The target is the lactose-specific EIIA component of the PTS system, from Bacillota.

Target sequence: MSQNISMEQIFTIIGLAGDAKSGFYQAFELIKNNEYEEAEKLIKEANETLTQAHRIQTELITLEAQGNKSEVGVILIHAQDHLMNAILTKELINHMISMQKQINELKK

Starting nanobody, numbered sequentially rather than by an antibody scheme: QLQLVESGGGLVQAGGSLRLSCTASGSWELMGWFRQGPGKEREFVAVIFSADGYTYYVDSVKGRFTISRDNAKNTLYLQMNSLKSEDTAVYYCAAVAAVGRRSLYWGKGTRVTVSS

Every structure and every change in binding described here is a computed prediction, not a measurement.

Binding to the target after L30->T is predicted to fall. In the starting design, which serves as the parent, binder L30 rests against target F11 and I14. Threonine is shorter and brings a hydroxyl to this nonpolar pair, where it may find no hydrogen-bond partner. The variant cannot be placed reliably on the target, so that explanation is an inference from the parent's contacts. L30 stays.

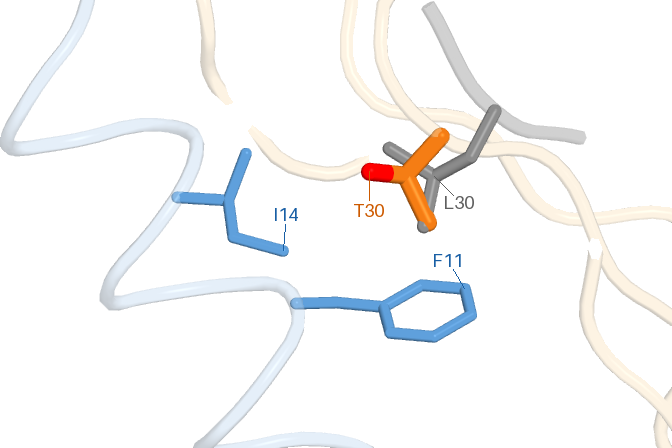
L30->T beside target F11 and I14, with the old side chain in gray, the new one in orange and target residues in blue. Each close-up shows one of several predicted models, with close polar atoms joined by dashes; the discussion ignores those that don't recur across predictions.

Modelling F49->Y suggests poorer binding to the target. Binder F49 lies against target I14, I75 and H78. Tyrosine keeps the ring and adds only a hydroxyl at its tip, yet no dependable binding arrangement emerges. The extra group may be hard to fit or to bury among these side chains. The parent keeps F49.

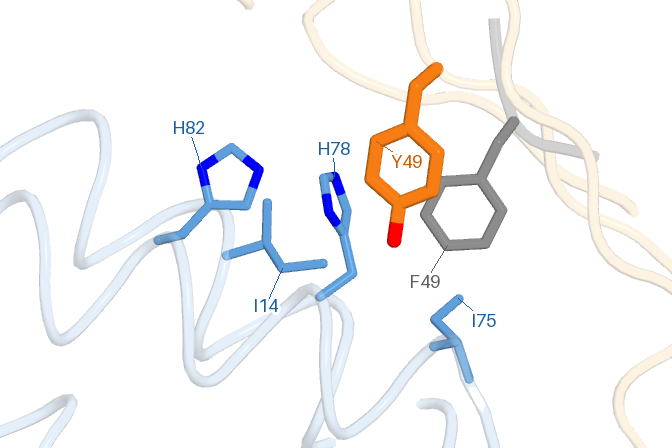
F49->Y with target I14, I75, H78 and H82.

Per the model, L30->S probably impairs recognition of the target. Serine removes most of the hydrocarbon that binder L30 presents to target F11 and I14, and the binder's placement becomes uncertain. Together with the threonine result, this suggests that a small polar side chain is a poor partner for the two hydrophobic residues. The substitution is dropped.

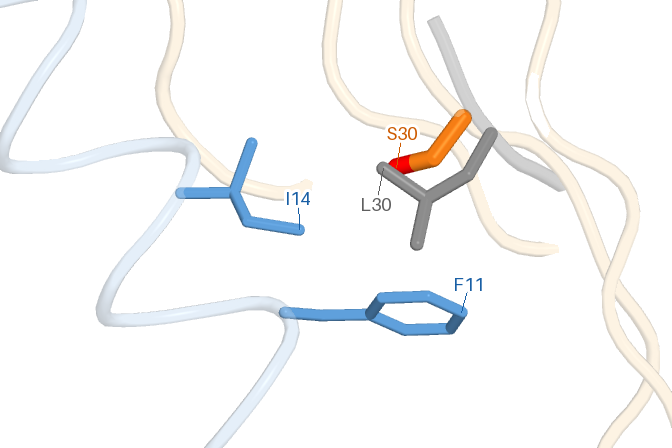
L30->S next to target F11 and I14.

Swap in L30->F and the nanobody is expected to end up a weaker binder. Phenylalanine preserves the nonpolar character of the leucine facing target F11 and I14, but the variant yields no trustworthy complex. Hydrophobicity alone seems insufficient here, perhaps because a rigid ring needs more room than the site offers. The parent is unchanged.

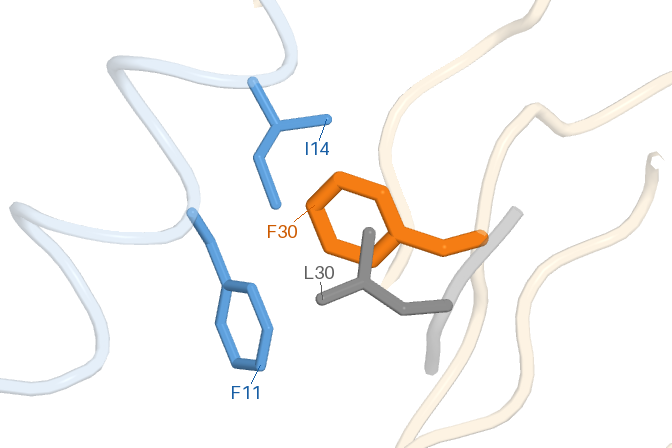
L30->F next to target F11 and I14.

The thing to know about M31->A, A51->S, G53->D and A97->S, made together, is that they leave the predicted interaction about where it was. Binder residue 31 only grazes target F11, whether it is methionine or alanine. Binder positions 51, 53 and 97 make no lasting contact with the target before or after, which plausibly explains why the added polarity and charge are tolerated. None of the four is carried forward.

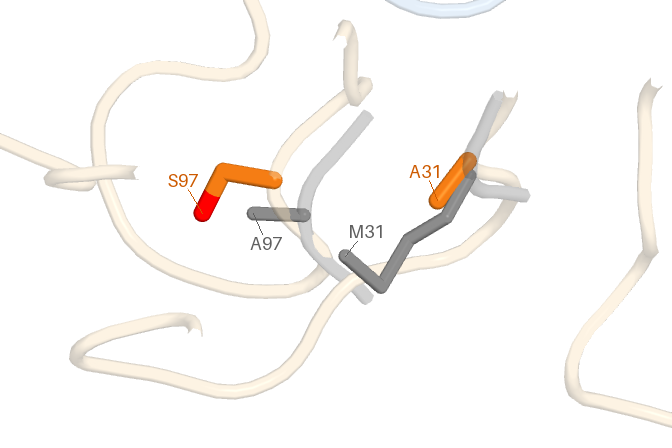
M31->A and A97->S, with no target residue near enough to be drawn.

In the V96->F variant, the binder's modelled hold on the target is weaker. Binder V96 shares target F11 and I14 with binder L30. With phenylalanine in its place, the model finds no convincing way to seat the binder. As at position 30, a likely reading is that an aromatic ring overfills a space suited to a smaller aliphatic group. V96 is retained.

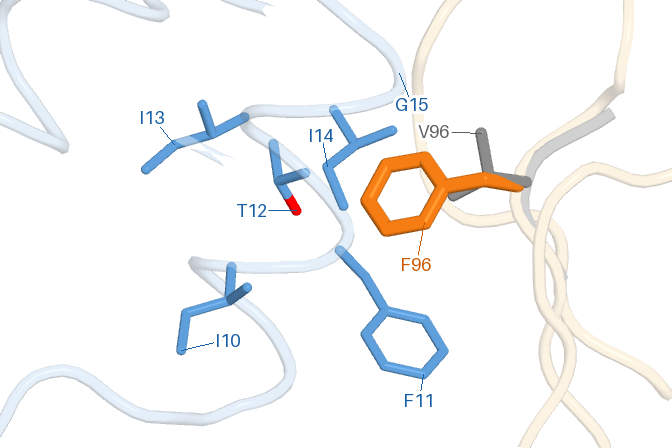
V96->F laid onto the parent's pose, with target I10, F11, T12, I13, I14 and G15.

Binding to the target after E29->L is reduced in the prediction. Binder E29 forms a hydrogen bond with target H82, which a leucine side chain cannot do. Losing that bond, or putting a sizeable nonpolar group in a partly polar spot, could be responsible. The variant's geometry is too uncertain to tell these apart, and the starting design remains the parent.

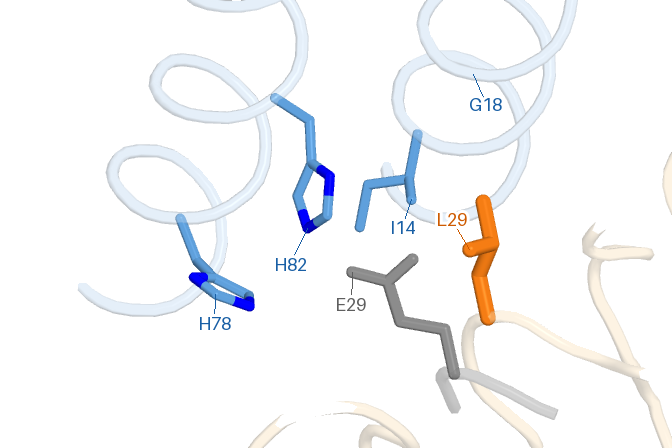
E29->L among target I14, G18, H78 and H82.

Modelling L30->V suggests better binding to the target. Valine keeps leucine's contacts with target F11 and I14 while being one carbon smaller. Elsewhere, binder V47 now meets target M7, and binder D52 gains a hydrogen bond to target H78, so the shorter side chain may let the surrounding surface settle more closely. Threonine has nearly the same shape and fares worse, which points to a need for a side chain that is both compact and nonpolar. This variant becomes the parent.

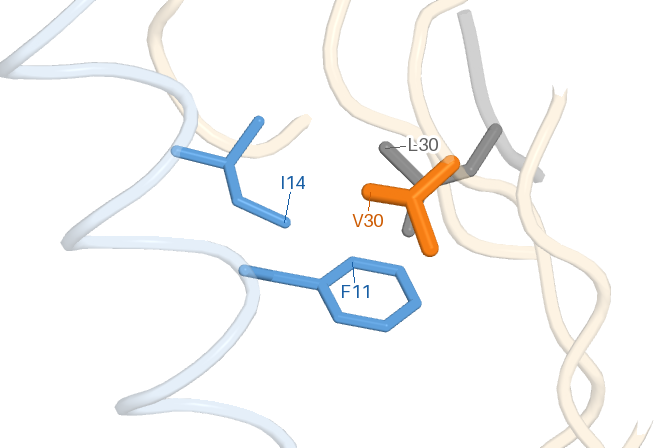
L30->V beside target F11 and I14.

Per the model, A98->H probably weakens recognition of the target. Neither alanine nor the larger, more polar histidine at binder position 98 touches the target consistently, so the contacts do not explain the result. The parent keeps A98.

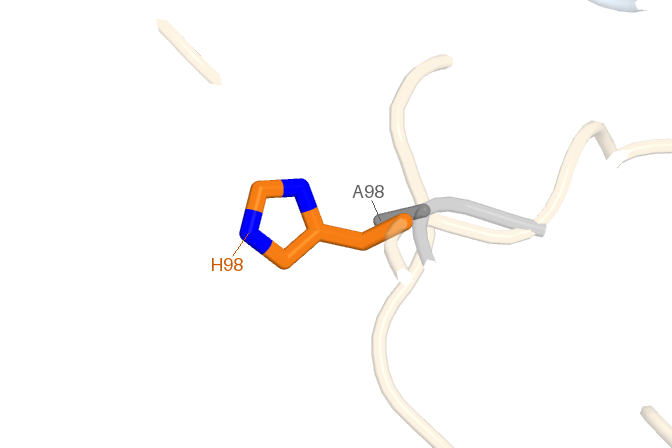
A98->H, with no target residue close enough to be drawn.

Swap in E29->S, V47->M, F49->E and A98->H together and the nanobody ends up a stronger predicted binder. It also shifts on the target. Binder E29, which in the parent lies against target I14 and H82, gives way to a serine that sits on target G15 and hydrogen-bonds to its backbone. Glycine leaves the helix backbone accessible, which should suit a short polar side chain. At binder position 47, valine touches target M7 and F11, whereas the longer methionine spans F11, I14 and I75.

Binder F49 contacts target I10, I14, I75 and H78 in the parent. Glutamate gives up I10 and I75, keeps I14, and both touches and hydrogen-bonds to target H78 and H82, a natural pairing of a carboxylate with two histidines. Binder H98 only brushes target D19 and T49. Elsewhere, binder V30 and V96 reach target G15, and binder A94 reaches target F11. Binder V30 leaves target I14, binder F34 leaves target M7, and binder D52 loses its bond to target H78. No single substitution can take the credit, and all four pass into the new parent.

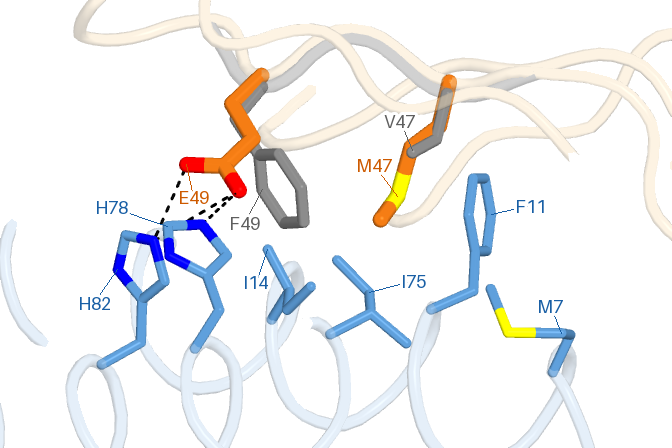
F49->E and V47->M, with the old binder laid onto the new pose, among target M7, F11, I14, I75, H78 and H82.

The thing to know about M47->V, E49->F, S50->G and H98->A as a set is that they weaken the computed interaction. Three of them restore starting residues, and the binder shifts again. Binder V47 returns to target M7 and F11, while binder F49 touches only target H78 and forms neither of the glutamate's hydrogen bonds. Binder G50 and A98 have no stable target partner.

Some earlier contacts return, including the bond from binder D52 to target H78, but binder S29 and V30 both lose target G15. The serine's backbone bond therefore seems to depend on how the rest of the binder is seated. The loss cannot be assigned to any one substitution, and the parent stands.

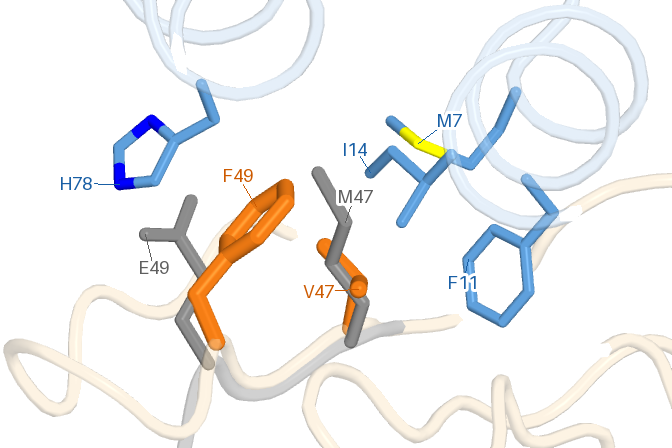
E49->F and M47->V, with the old binder laid onto the new pose, among target M7, F11, I14 and H78.

In the E49->D variant, the binder's predicted hold on the target is far weaker. Aspartate has the same charge as glutamate but is one methylene shorter. It keeps the hydrogen bond to target H82, while losing the bond to target H78 and the packing against I14 and both histidines. Binder V30 regains target I14, which does not make up the difference. This isolated substitution suggests that charge is not enough and that the acid needs the reach to bridge the two histidines. E49 stays.

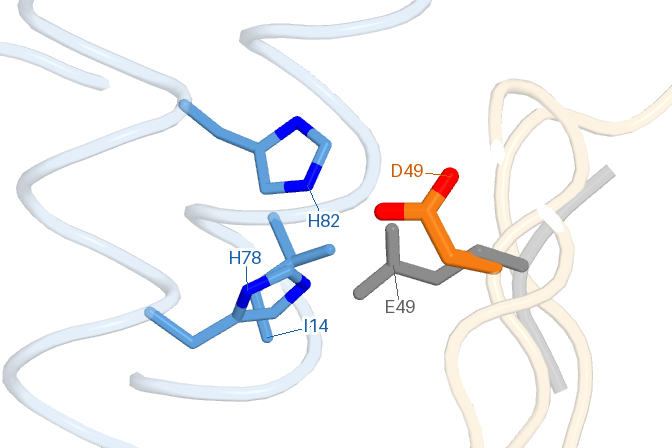
E49->D with target I14, H78 and H82.

Binding to the target after L104->I is predicted to improve. Binder L104 touches only target F11, whereas isoleucine, which branches closer to the backbone, lies against both E8 and F11. Further off, binder V30 recovers target I14, the backbone of binder V99 hydrogen-bonds to target D19, and binder R102 meets target L16. Since size and hydrophobicity hardly change, the gain probably comes from shape and from small adjustments along the target helix. This variant becomes the parent.

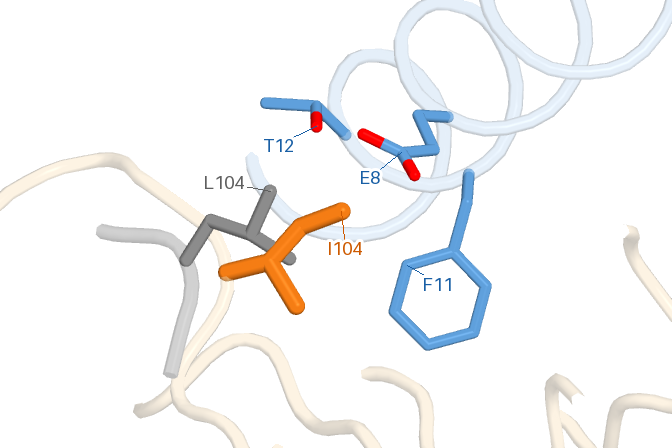
L104->I beside target E8, F11 and T12.

Modelling Y54->L suggests poorer binding to the target. Both side chains rest on target H78, but a flat aromatic ring may match the histidine better than a branched aliphatic group does. The backbone bond from binder V99 to target D19 also disappears, although binder S29 gains a contact with that aspartate. Either the local fit or the lost bond could account for the decline. The parent keeps Y54.

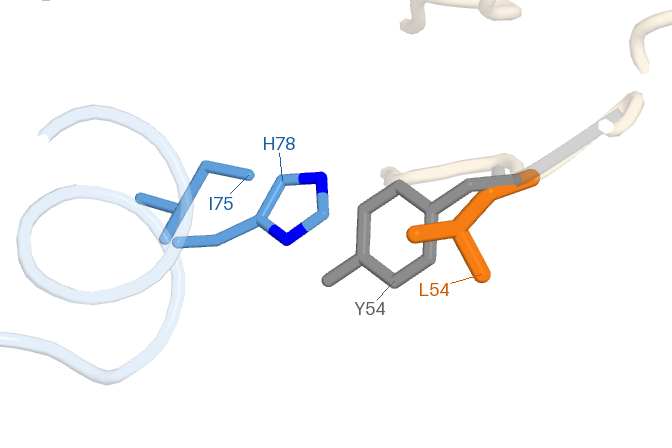
Y54->L with target I75 and H78.

Per the model, A95->E probably impairs recognition of the target. Binder residue 95 has only a glancing contact with target F11 in either form, and the differences appear elsewhere. Binder S29 gains a hydrogen bond to target D19, and binder V96 reaches target T12. Against that, binder V99 loses its backbone bond to target D19, and binder R102 loses its bond to the backbone of target E45. The larger, charged side chain may disturb the loop that carries V99 and R102. A95 is retained.

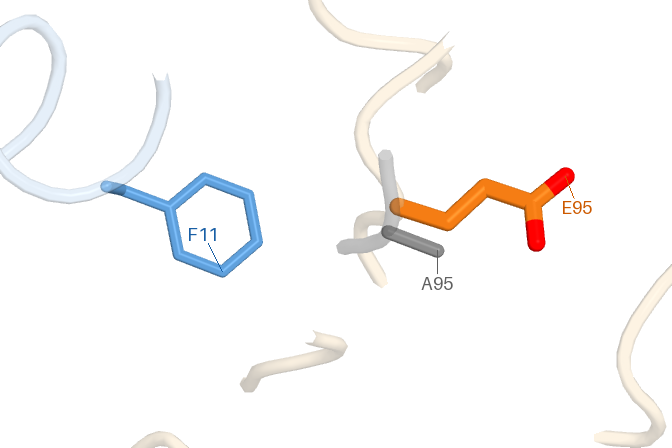
A95->E near target F11.

Swap in V30->W and the nanobody is expected to end up a much weaker binder. In the parent, binder V30 fits against target F11, I14 and G15. With tryptophan, no credible bound arrangement is found. Its double ring is probably too large to sit so close to the helix, in line with the earlier phenylalanine result. V30 stays.

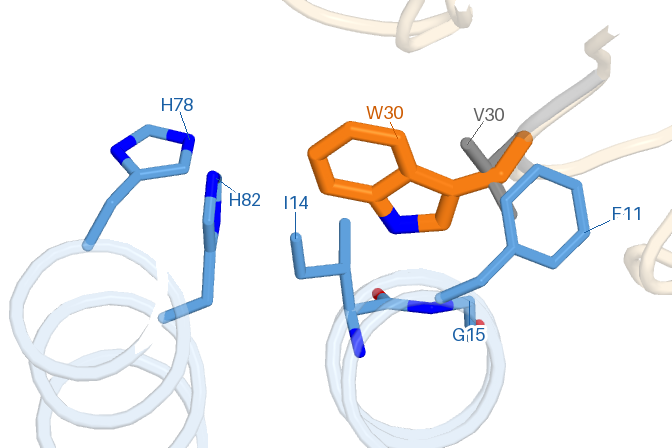
V30->W laid onto the parent's pose, with target F11, I14, G15, H78 and H82.

The best design overall is the L104->I variant, which also carries E29->S, L30->V, V47->M, F49->E and A98->H. It is predicted to bind far better than the starting nanobody, and its interface is modelled with confidence.

Final sequence: QLQLVESGGGLVQAGGSLRLSCTASGSWSVMGWFRQGPGKEREFVAMIESADGYTYYVDSVKGRFTISRDNAKNTLYLQMNSLKSEDTAVYYCAAVAHVGRRSIYWGKGTRVTVSS

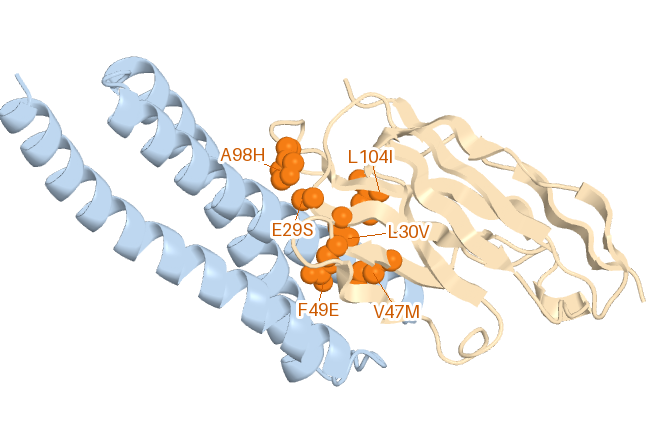
The whole final complex, with the target in pale blue, the binder in pale orange and the side chains that differ from the start as orange spheres.

The predictions favor a binder that covers the nonpolar patch formed by target M7, F11, I14 and I75 with closely fitted hydrophobic side chains. Target F11 is the hub, surrounded by binder V30, F34, M47, A94, V96 and I104, while binder F44 and Y56 cover target M7. Valine is the best of the residues tried at binder positions 30 and 96, and isoleucine is preferred to leucine at 104.

Around that patch, they favor polar groups of matching length. The clearest case is glutamate at binder position 49, which bridges target H78 and H82, with tyrosine at 54 also resting on H78. Binder S29 bonds to the backbone of target G15 and binder H98 to target D19, though these two and M47 are supported only as a group with E49; H98 alone lowers predicted binding. Binder R42 and R102 form salt bridges with target E8 and E48 respectively, but no variant tests them.

The predictions argue against aromatic bulk at binder positions 30 and 96, small polar residues at 30, aspartate or tyrosine at 49, leucine at 29 or 54, and glutamate at 95. The largest computed losses come from putting tryptophan at 30 and shortening the acid at 49.